Scientist: A helical phenylalanine stands out at this site on a bacterial dsDNA nuclease domain-containing protein. Our binder is a nanobody, with residues numbered sequentially along each chain.

The target is: MGKSTKKKNKKVTAPKANIQELSISRDGGQIALRGYSYQFLYSCYLILSSSNPSNFFQLEGIEDIDCIMQKNGSNDITHIQLKYSVNKQDASFLTDVLKNFLEAYLLDQNRFFKLVYDFPVAKGHLSKIFASKLDEKSRTYWAGVISNIKKNNPSWNWSVYDFDKFISHLSFEKIEKSILATEIEKTLISVC

The starting nanobody is: QVQLVESGGGLVQPGGSLRLSCAASGSSSIILIMGWYRQAPGEQRESVASMPITGKADYADSVKGRFTISRDNAKNTVALQMNSLKPEDTAVYYCHAIEAAPPRLEEYWGQGTQVTVSS

Colleague: All the structures and binding effects we discuss are computed predictions, and none is a measurement. Each trial is compared with the parent sequence, the best design up to that point.

Scientist: The first trial pairs I30T and I53V. In CDR1, Ile30 rests against target Ile24, Ser25 and Leu188, while Ile53 in CDR2 meets target Val191. What happens?

Colleague: The variant ranks worse and is dropped. It has no reliable pose, so I can only suggest that a smaller, more polar surface covers these hydrophobic residues less well.

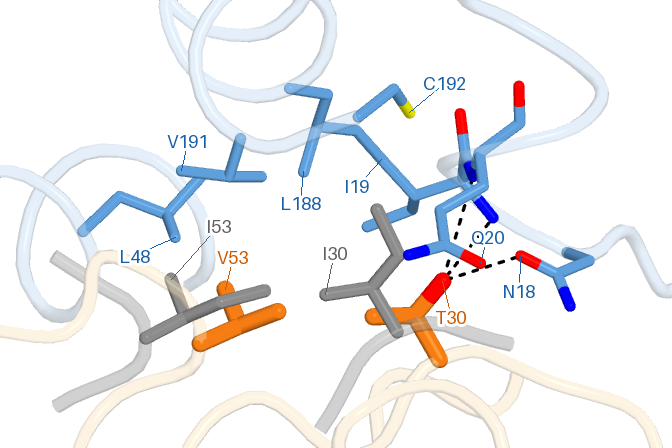
I30T and I53V near target Ile19, Leu188 and Val191, with old side chains gray, new ones orange and target residues blue. These views use one predicted model apiece and draw its polar contacts as dashes; only those that persist from model to model count as bonds in the text.

Scientist: What about E107N in CDR3, where the glutamate just grazes target Lys8?

Colleague: It is predicted to be beneficial and joins the parent sequence. Asn107 makes no lasting contact, the pose shifts, and binder Ile33 leaves target Ile47. These contacts don't explain the gain.

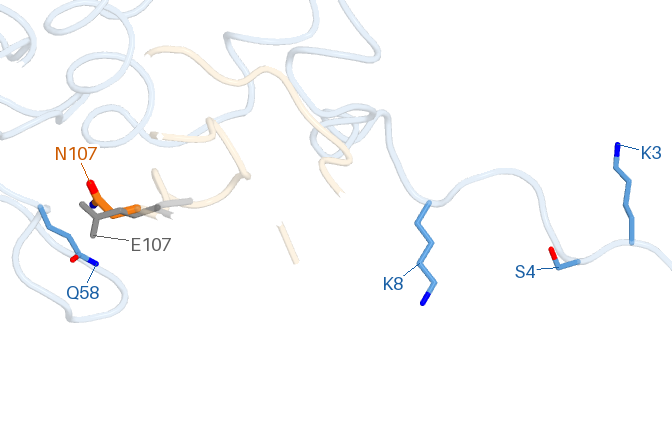
E107N with target Lys3, Ser4, Lys8 and Gln58.

Scientist: Next come I53F, R104V and L105Y. Ile53 contacts target Val191, Arg104 brushes target Phe40, and Leu105 lies against target Phe40 and Ser43.

Colleague: They are predicted to destabilize the complex greatly, so we discard them. No dependable pose emerges. The larger aromatic rings may crowd the interface, but no single mutation can be blamed.

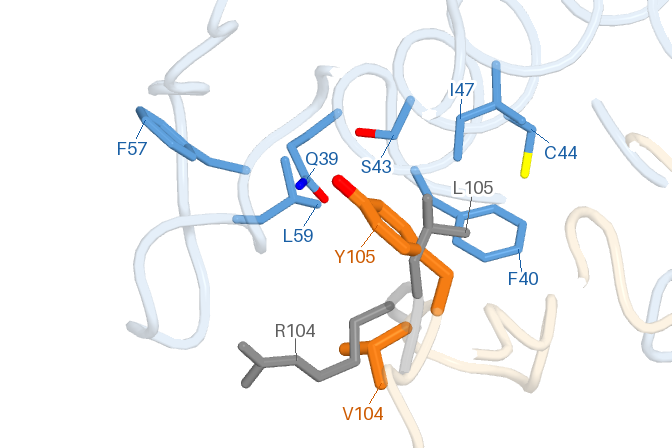
L105Y and R104V overlaid on the earlier pose, near target Phe40, Ser43 and Ile47.

Scientist: And S27N, I53V and R104L? Ser27 has no regular partner, while Ile53 still meets target Val191 and Arg104 skims target Phe40.

Colleague: The set is predicted to be neutral and isn't kept. Despite a shifted pose, Val53 and Leu104 preserve those contacts. Valine seems tolerated at 53, which casts suspicion on I30T in the first trial.

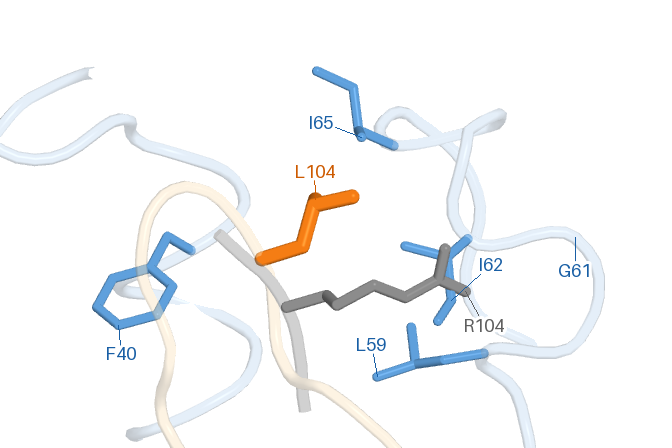
R104L beside target Phe40, Leu59 and Ile62.

Scientist: Suppose I53V, at that Val191 contact, comes with S29G, whose serine lightly touches target Asn18?

Colleague: That ranks about the same, and the parent sequence stays. In the altered pose, Gly29 grazes target Ala17, Val53 only skims target Leu48, Leu188 and Val191, and binder Leu105 gains target Cys44. Small gains and losses may cancel.

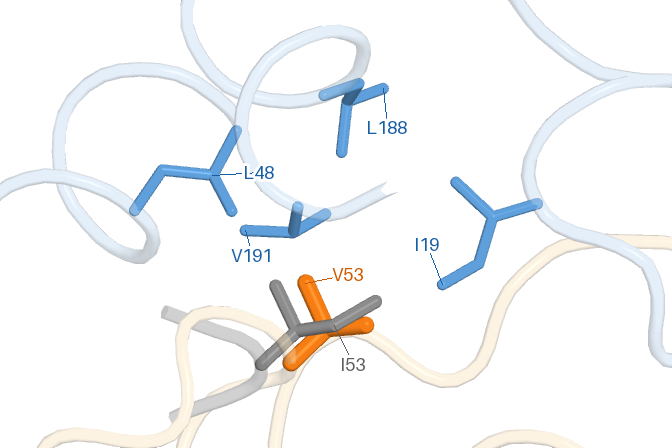
I53V among target Ile19, Leu48, Leu188 and Val191.

Scientist: How about I53T with P102L? Ile53 sits on target Val191, and Pro102 in CDR3 on target Tyr36 and Phe40.

Colleague: The pair is far inferior by the score and is rejected. Its placement is uncertain. A hydroxyl may suit the hydrophobic contact poorly, or leucine may not fit where the compact proline does.

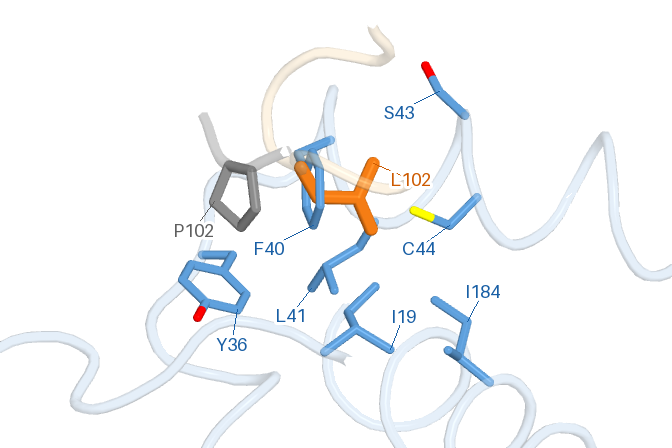
P102L overlaid on the earlier pose, near target Ile19, Tyr36 and Phe40.

Scientist: What does P103G do alone? That proline has only glancing contact with target Ser37, Gln39 and Phe40.

Colleague: It is expected to reduce affinity and is set aside. Gly103 brushes target Ala14, Tyr36 and Phe40. As the pose moves, binder Ile33 regains target Ile47, but Ile98 loses it, and binder Ala100 and Pro102 come off Phe40. The rigid proline probably helps position its neighbors in this loop.

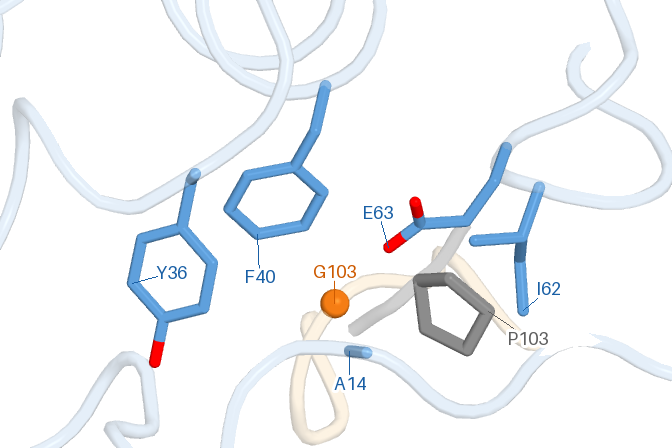
P103G with target Ala14, Tyr36 and Phe40.

Scientist: Now take P52L and I98L. Pro52 in CDR2 leans on target Pro53, and Ile98 in CDR3 on target Ile47.

Colleague: Together they are predicted to stabilize the complex, and both are carried forward. Leu52 spans target Ile47 and Pro53, while Leu98 only grazes target Ile47 and Phe56. The shifted pose brings binder Ile33, Ser50 and Lys56 onto target Ile47, Pro53 and Ser51, respectively. Broader coverage of this patch plausibly helps, though neither mutation is isolated.

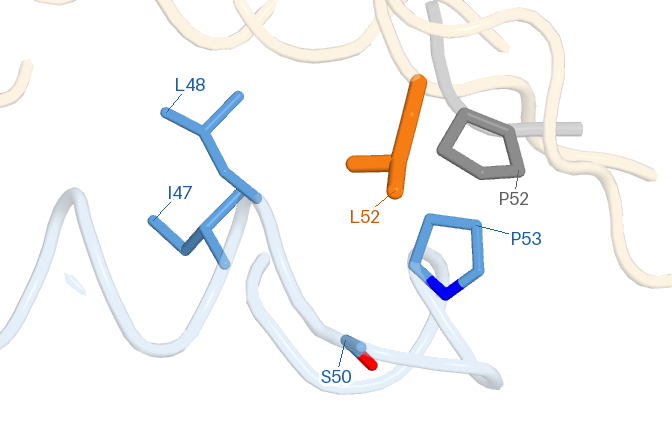
P52L beside target Ile47, Leu48 and Pro53.

Scientist: What of S50P and R104N? Binder Ser50 contacts target Pro53 and Ser54, and Arg104 now lies against target Glu63.

Colleague: They are about level by the score, so neither is adopted. The pose changes, yet Pro50 keeps both partners, and Asn104 faintly touches target Phe40 and Glu63. Arginine appears dispensable in this setting.

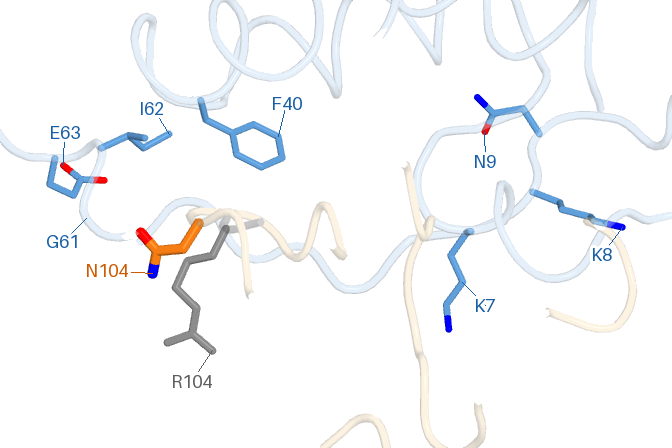
R104N near target Phe40, Ile62 and Glu63.

Scientist: Consider S29G, P102D and P103G. Ser29 now lacks a stable contact, Pro102 rests on target Tyr36 and Phe40, and Pro103 skims Phe40.

Colleague: This combination is expected to enhance affinity and becomes the parent sequence. In a new pose, Asp102 meets target Ile19, Gly103 brushes Tyr36 and Phe40, and Gly29 stays free. Binder Arg104 reaches target Lys11, despite their like charges. Since P103G alone ranks worse in an earlier parent, context seems to matter: flexibility may help place aspartate near the target's lysine-rich N-terminal stretch.

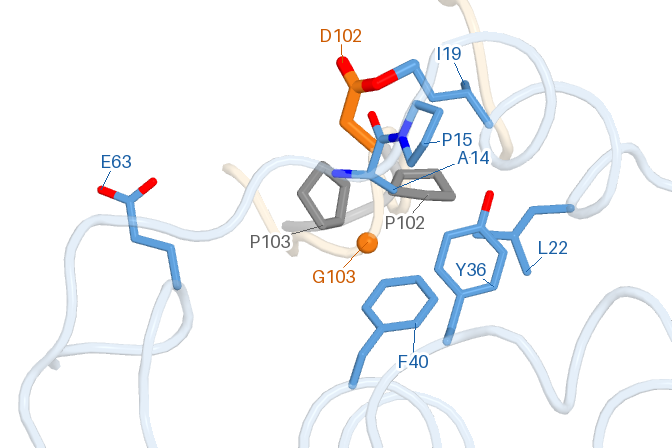
P102D and P103G with target Ile19, Tyr36 and Phe40.

Scientist: Then L52F, D58T and L98P? Leu52 covers target Ile47 and Pro53, and Leu98 grazes target Ile47 and Phe56. Asp58 in CDR2 contacts target Asn52 and Pro53 and hydrogen-bonds to target Ser54's backbone and side chain.

Colleague: They are predicted to be strongly deleterious and are dropped. There is no trustworthy pose. Lost hydrogen bonds, an oversized ring or a backbone distorted by proline could each contribute.

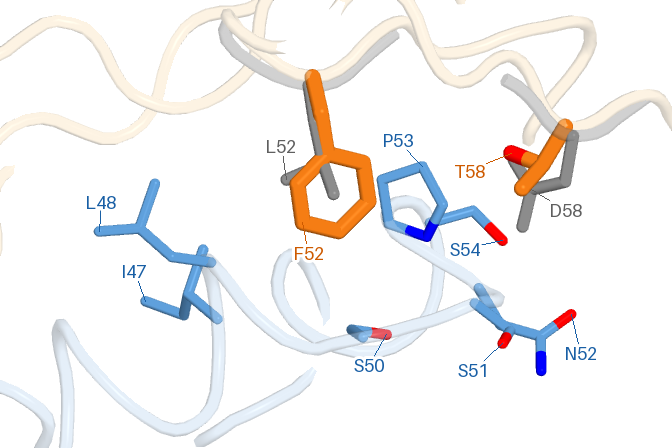
L52F and D58T overlaid on the earlier pose, near target Ile47, Pro53 and Ser54.

Scientist: How does S28D fare? This CDR1 serine hardly reaches target Ile19.

Colleague: Predicted affinity is essentially unchanged, so serine stays. Asp28 grazes target Asn18, while binder Ile30 loses target Leu22 and Arg104 leaves target Lys11. Position 28 looks peripheral.

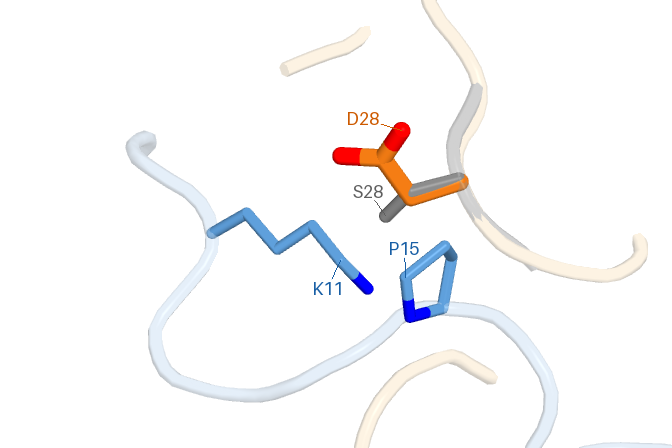
S28D near target Lys11 and Pro15, with the old binder overlaid on the new pose.

Scientist: Take I33L with L105F. Ile33 in CDR1 nestles against target Ile47, Pro53 and Phe56, and Leu105 against target Phe40 and Ile47.

Colleague: The result is inferior by the score and isn't retained. With the pose shifted, Phe105 covers target Phe40, Ser43, Cys44 and Ile47, and binder Ile30 gains target Ile19. However, Leu33 keeps only Pro53, which binder Ser50 loses, and Arg104 stops resting on target Lys11. Isoleucine's branching may fit this patch better than leucine's.

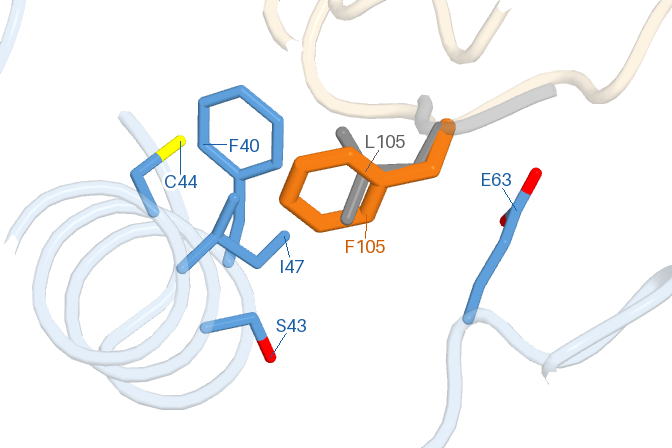
L105F near target Phe40, Ser43, Cys44 and Ile47, with the old binder overlaid on the new pose.

Scientist: And if I33L, at that same patch, accompanies D102R, whose aspartate contacts target Ile19?

Colleague: That ranks far worse, leaving the parent sequence in place. Leu33 again holds only Pro53, and Arg102 just reaches target Tyr36. The pose moves, binder Ser50 loses Pro53, and Asp58 loses its bond to target Ser54's backbone. Although Arg104's charge moves away from Lys11, another positive charge near the target's lysines may compound a poor fit at 33.

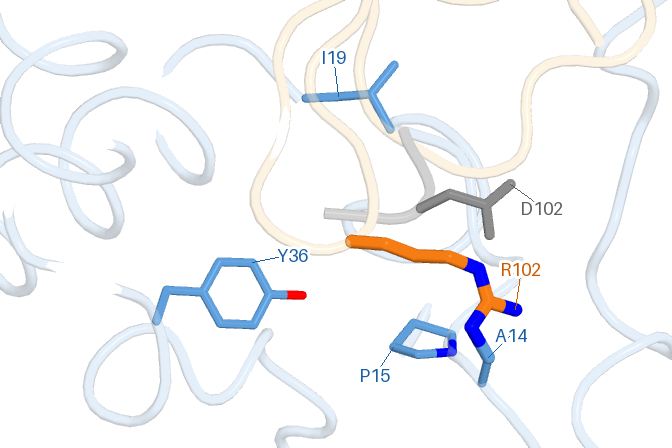
D102R with target Ala14, Pro15, Ile19 and Tyr36.

Scientist: What about R104N, L105D and N107I? Arg104 lies against target Lys11 and forms a salt bridge with target Glu63. Leu105 sits on target Phe40 and Ile47, and Asn107 brushes target Phe57.

Colleague: They are expected to reduce affinity sharply and are discarded. No clear pose results. I suspect L105D, because burying a carboxylate against hydrophobic residues is costly, though removing the salt bridge could matter too.

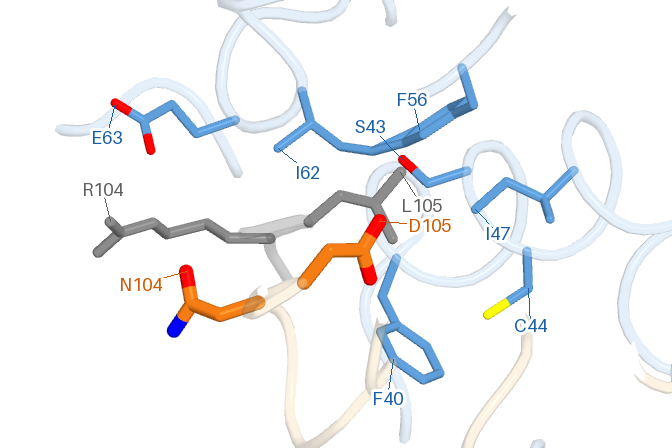
L105D and R104N near target Phe40, Ile47 and Glu63.

Scientist: Next are I30T and L98F. Ile30 now contacts target Leu22, Ser23 and Leu188, while Leu98 skims target Ile47 and Phe56.

Colleague: The pair is predicted to destabilize the complex severely, so neither stays. The pose is unresolved. Both variants containing I30T rank worse, suggesting a need for hydrophobic bulk there, although Phe98 might also crowd its neighbors.

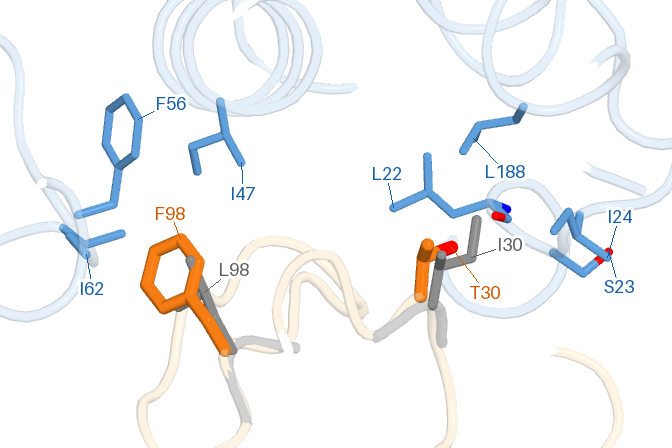
I30T and L98F overlaid on the earlier pose, near target Leu22, Ile47, Phe56 and Leu188.

Scientist: And L32Q with G103L? Leu32 in CDR1 presses against target Ile47 and Leu48, and Gly103 grazes target Tyr36 and Phe40.

Colleague: This variant ranks much worse and is rejected. It cannot be placed with confidence. Glutamine may bring an unsatisfied amide onto a nonpolar surface, or leucine may obstruct a turn that glycine allows.

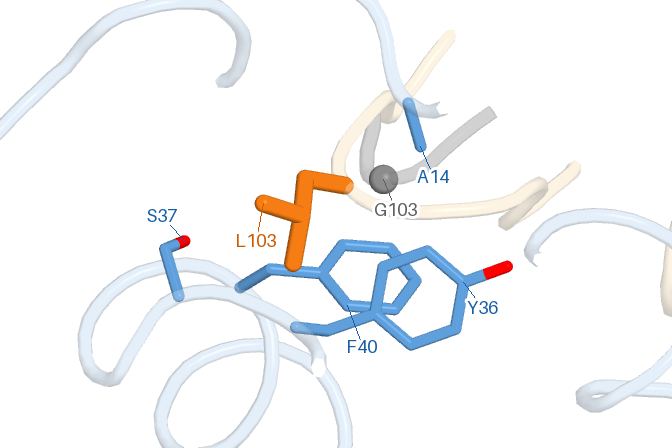
G103L overlaid on the earlier pose, near target Tyr36, Ser37 and Phe40.

Scientist: What does T54V do in CDR2, where threonine meets target Val191?

Colleague: It is predicted to be neutral and isn't adopted. Val54 keeps that contact, so the hydroxyl seems unnecessary. Elsewhere, binder Ile30 loses target Leu22, and Arg104 parts from target Lys11.

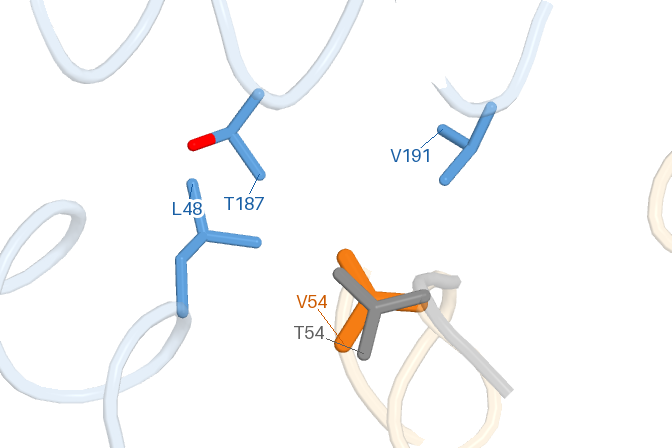
T54V beside target Leu48, Thr187 and Val191.

Scientist: Which design is best overall?

Colleague: The one carrying S29G, P52L, I98L, P102D, P103G and E107N. It ranks far better than the start, with moderate confidence in its predicted interface.

Its sequence is: QVQLVESGGGLVQPGGSLRLSCAASGSSGIILIMGWYRQAPGEQRESVASMLITGKADYADSVKGRFTISRDNAKNTVALQMNSLKPEDTAVYYCHALEAADGRLENYWGQGTQVTVSS

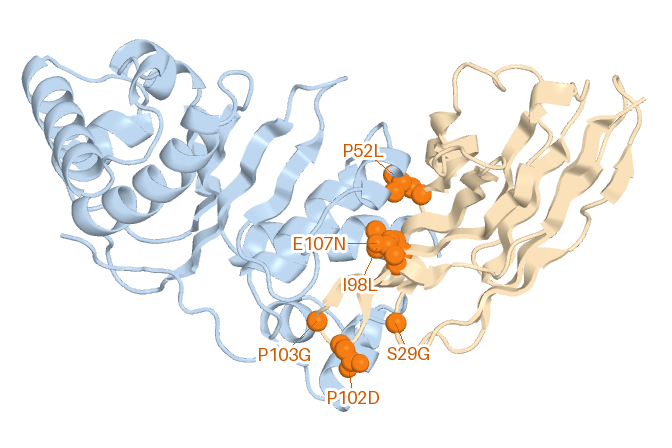
The final complex, with the target pale blue, the binder pale orange and side chains that differ from the start as orange spheres.

Scientist: So what does this target want from a binder?

Colleague: The predictions favor an aliphatic core: binder Leu32, Ile33, Leu52 and Leu105 around target Ile47, with Leu105 also on Phe40, Ile30 on target Leu188, and isoleucine or valine at 53 on target Val191. Beside it, they favor Asp58 hydrogen-bonding to target Ser54, plus Asn107 and the Asp102–Gly103 combination in CDR3. Binder positions 27 to 29, 50, 54 and 104 appear more forgiving.

They argue against polar replacements at binder 30, 32, 53 and 105, aromatic enlargement of the core, leucine at 33, and bulky residues at 102 or 103. Those warnings come from combined mutations, so each individual assignment remains an inference.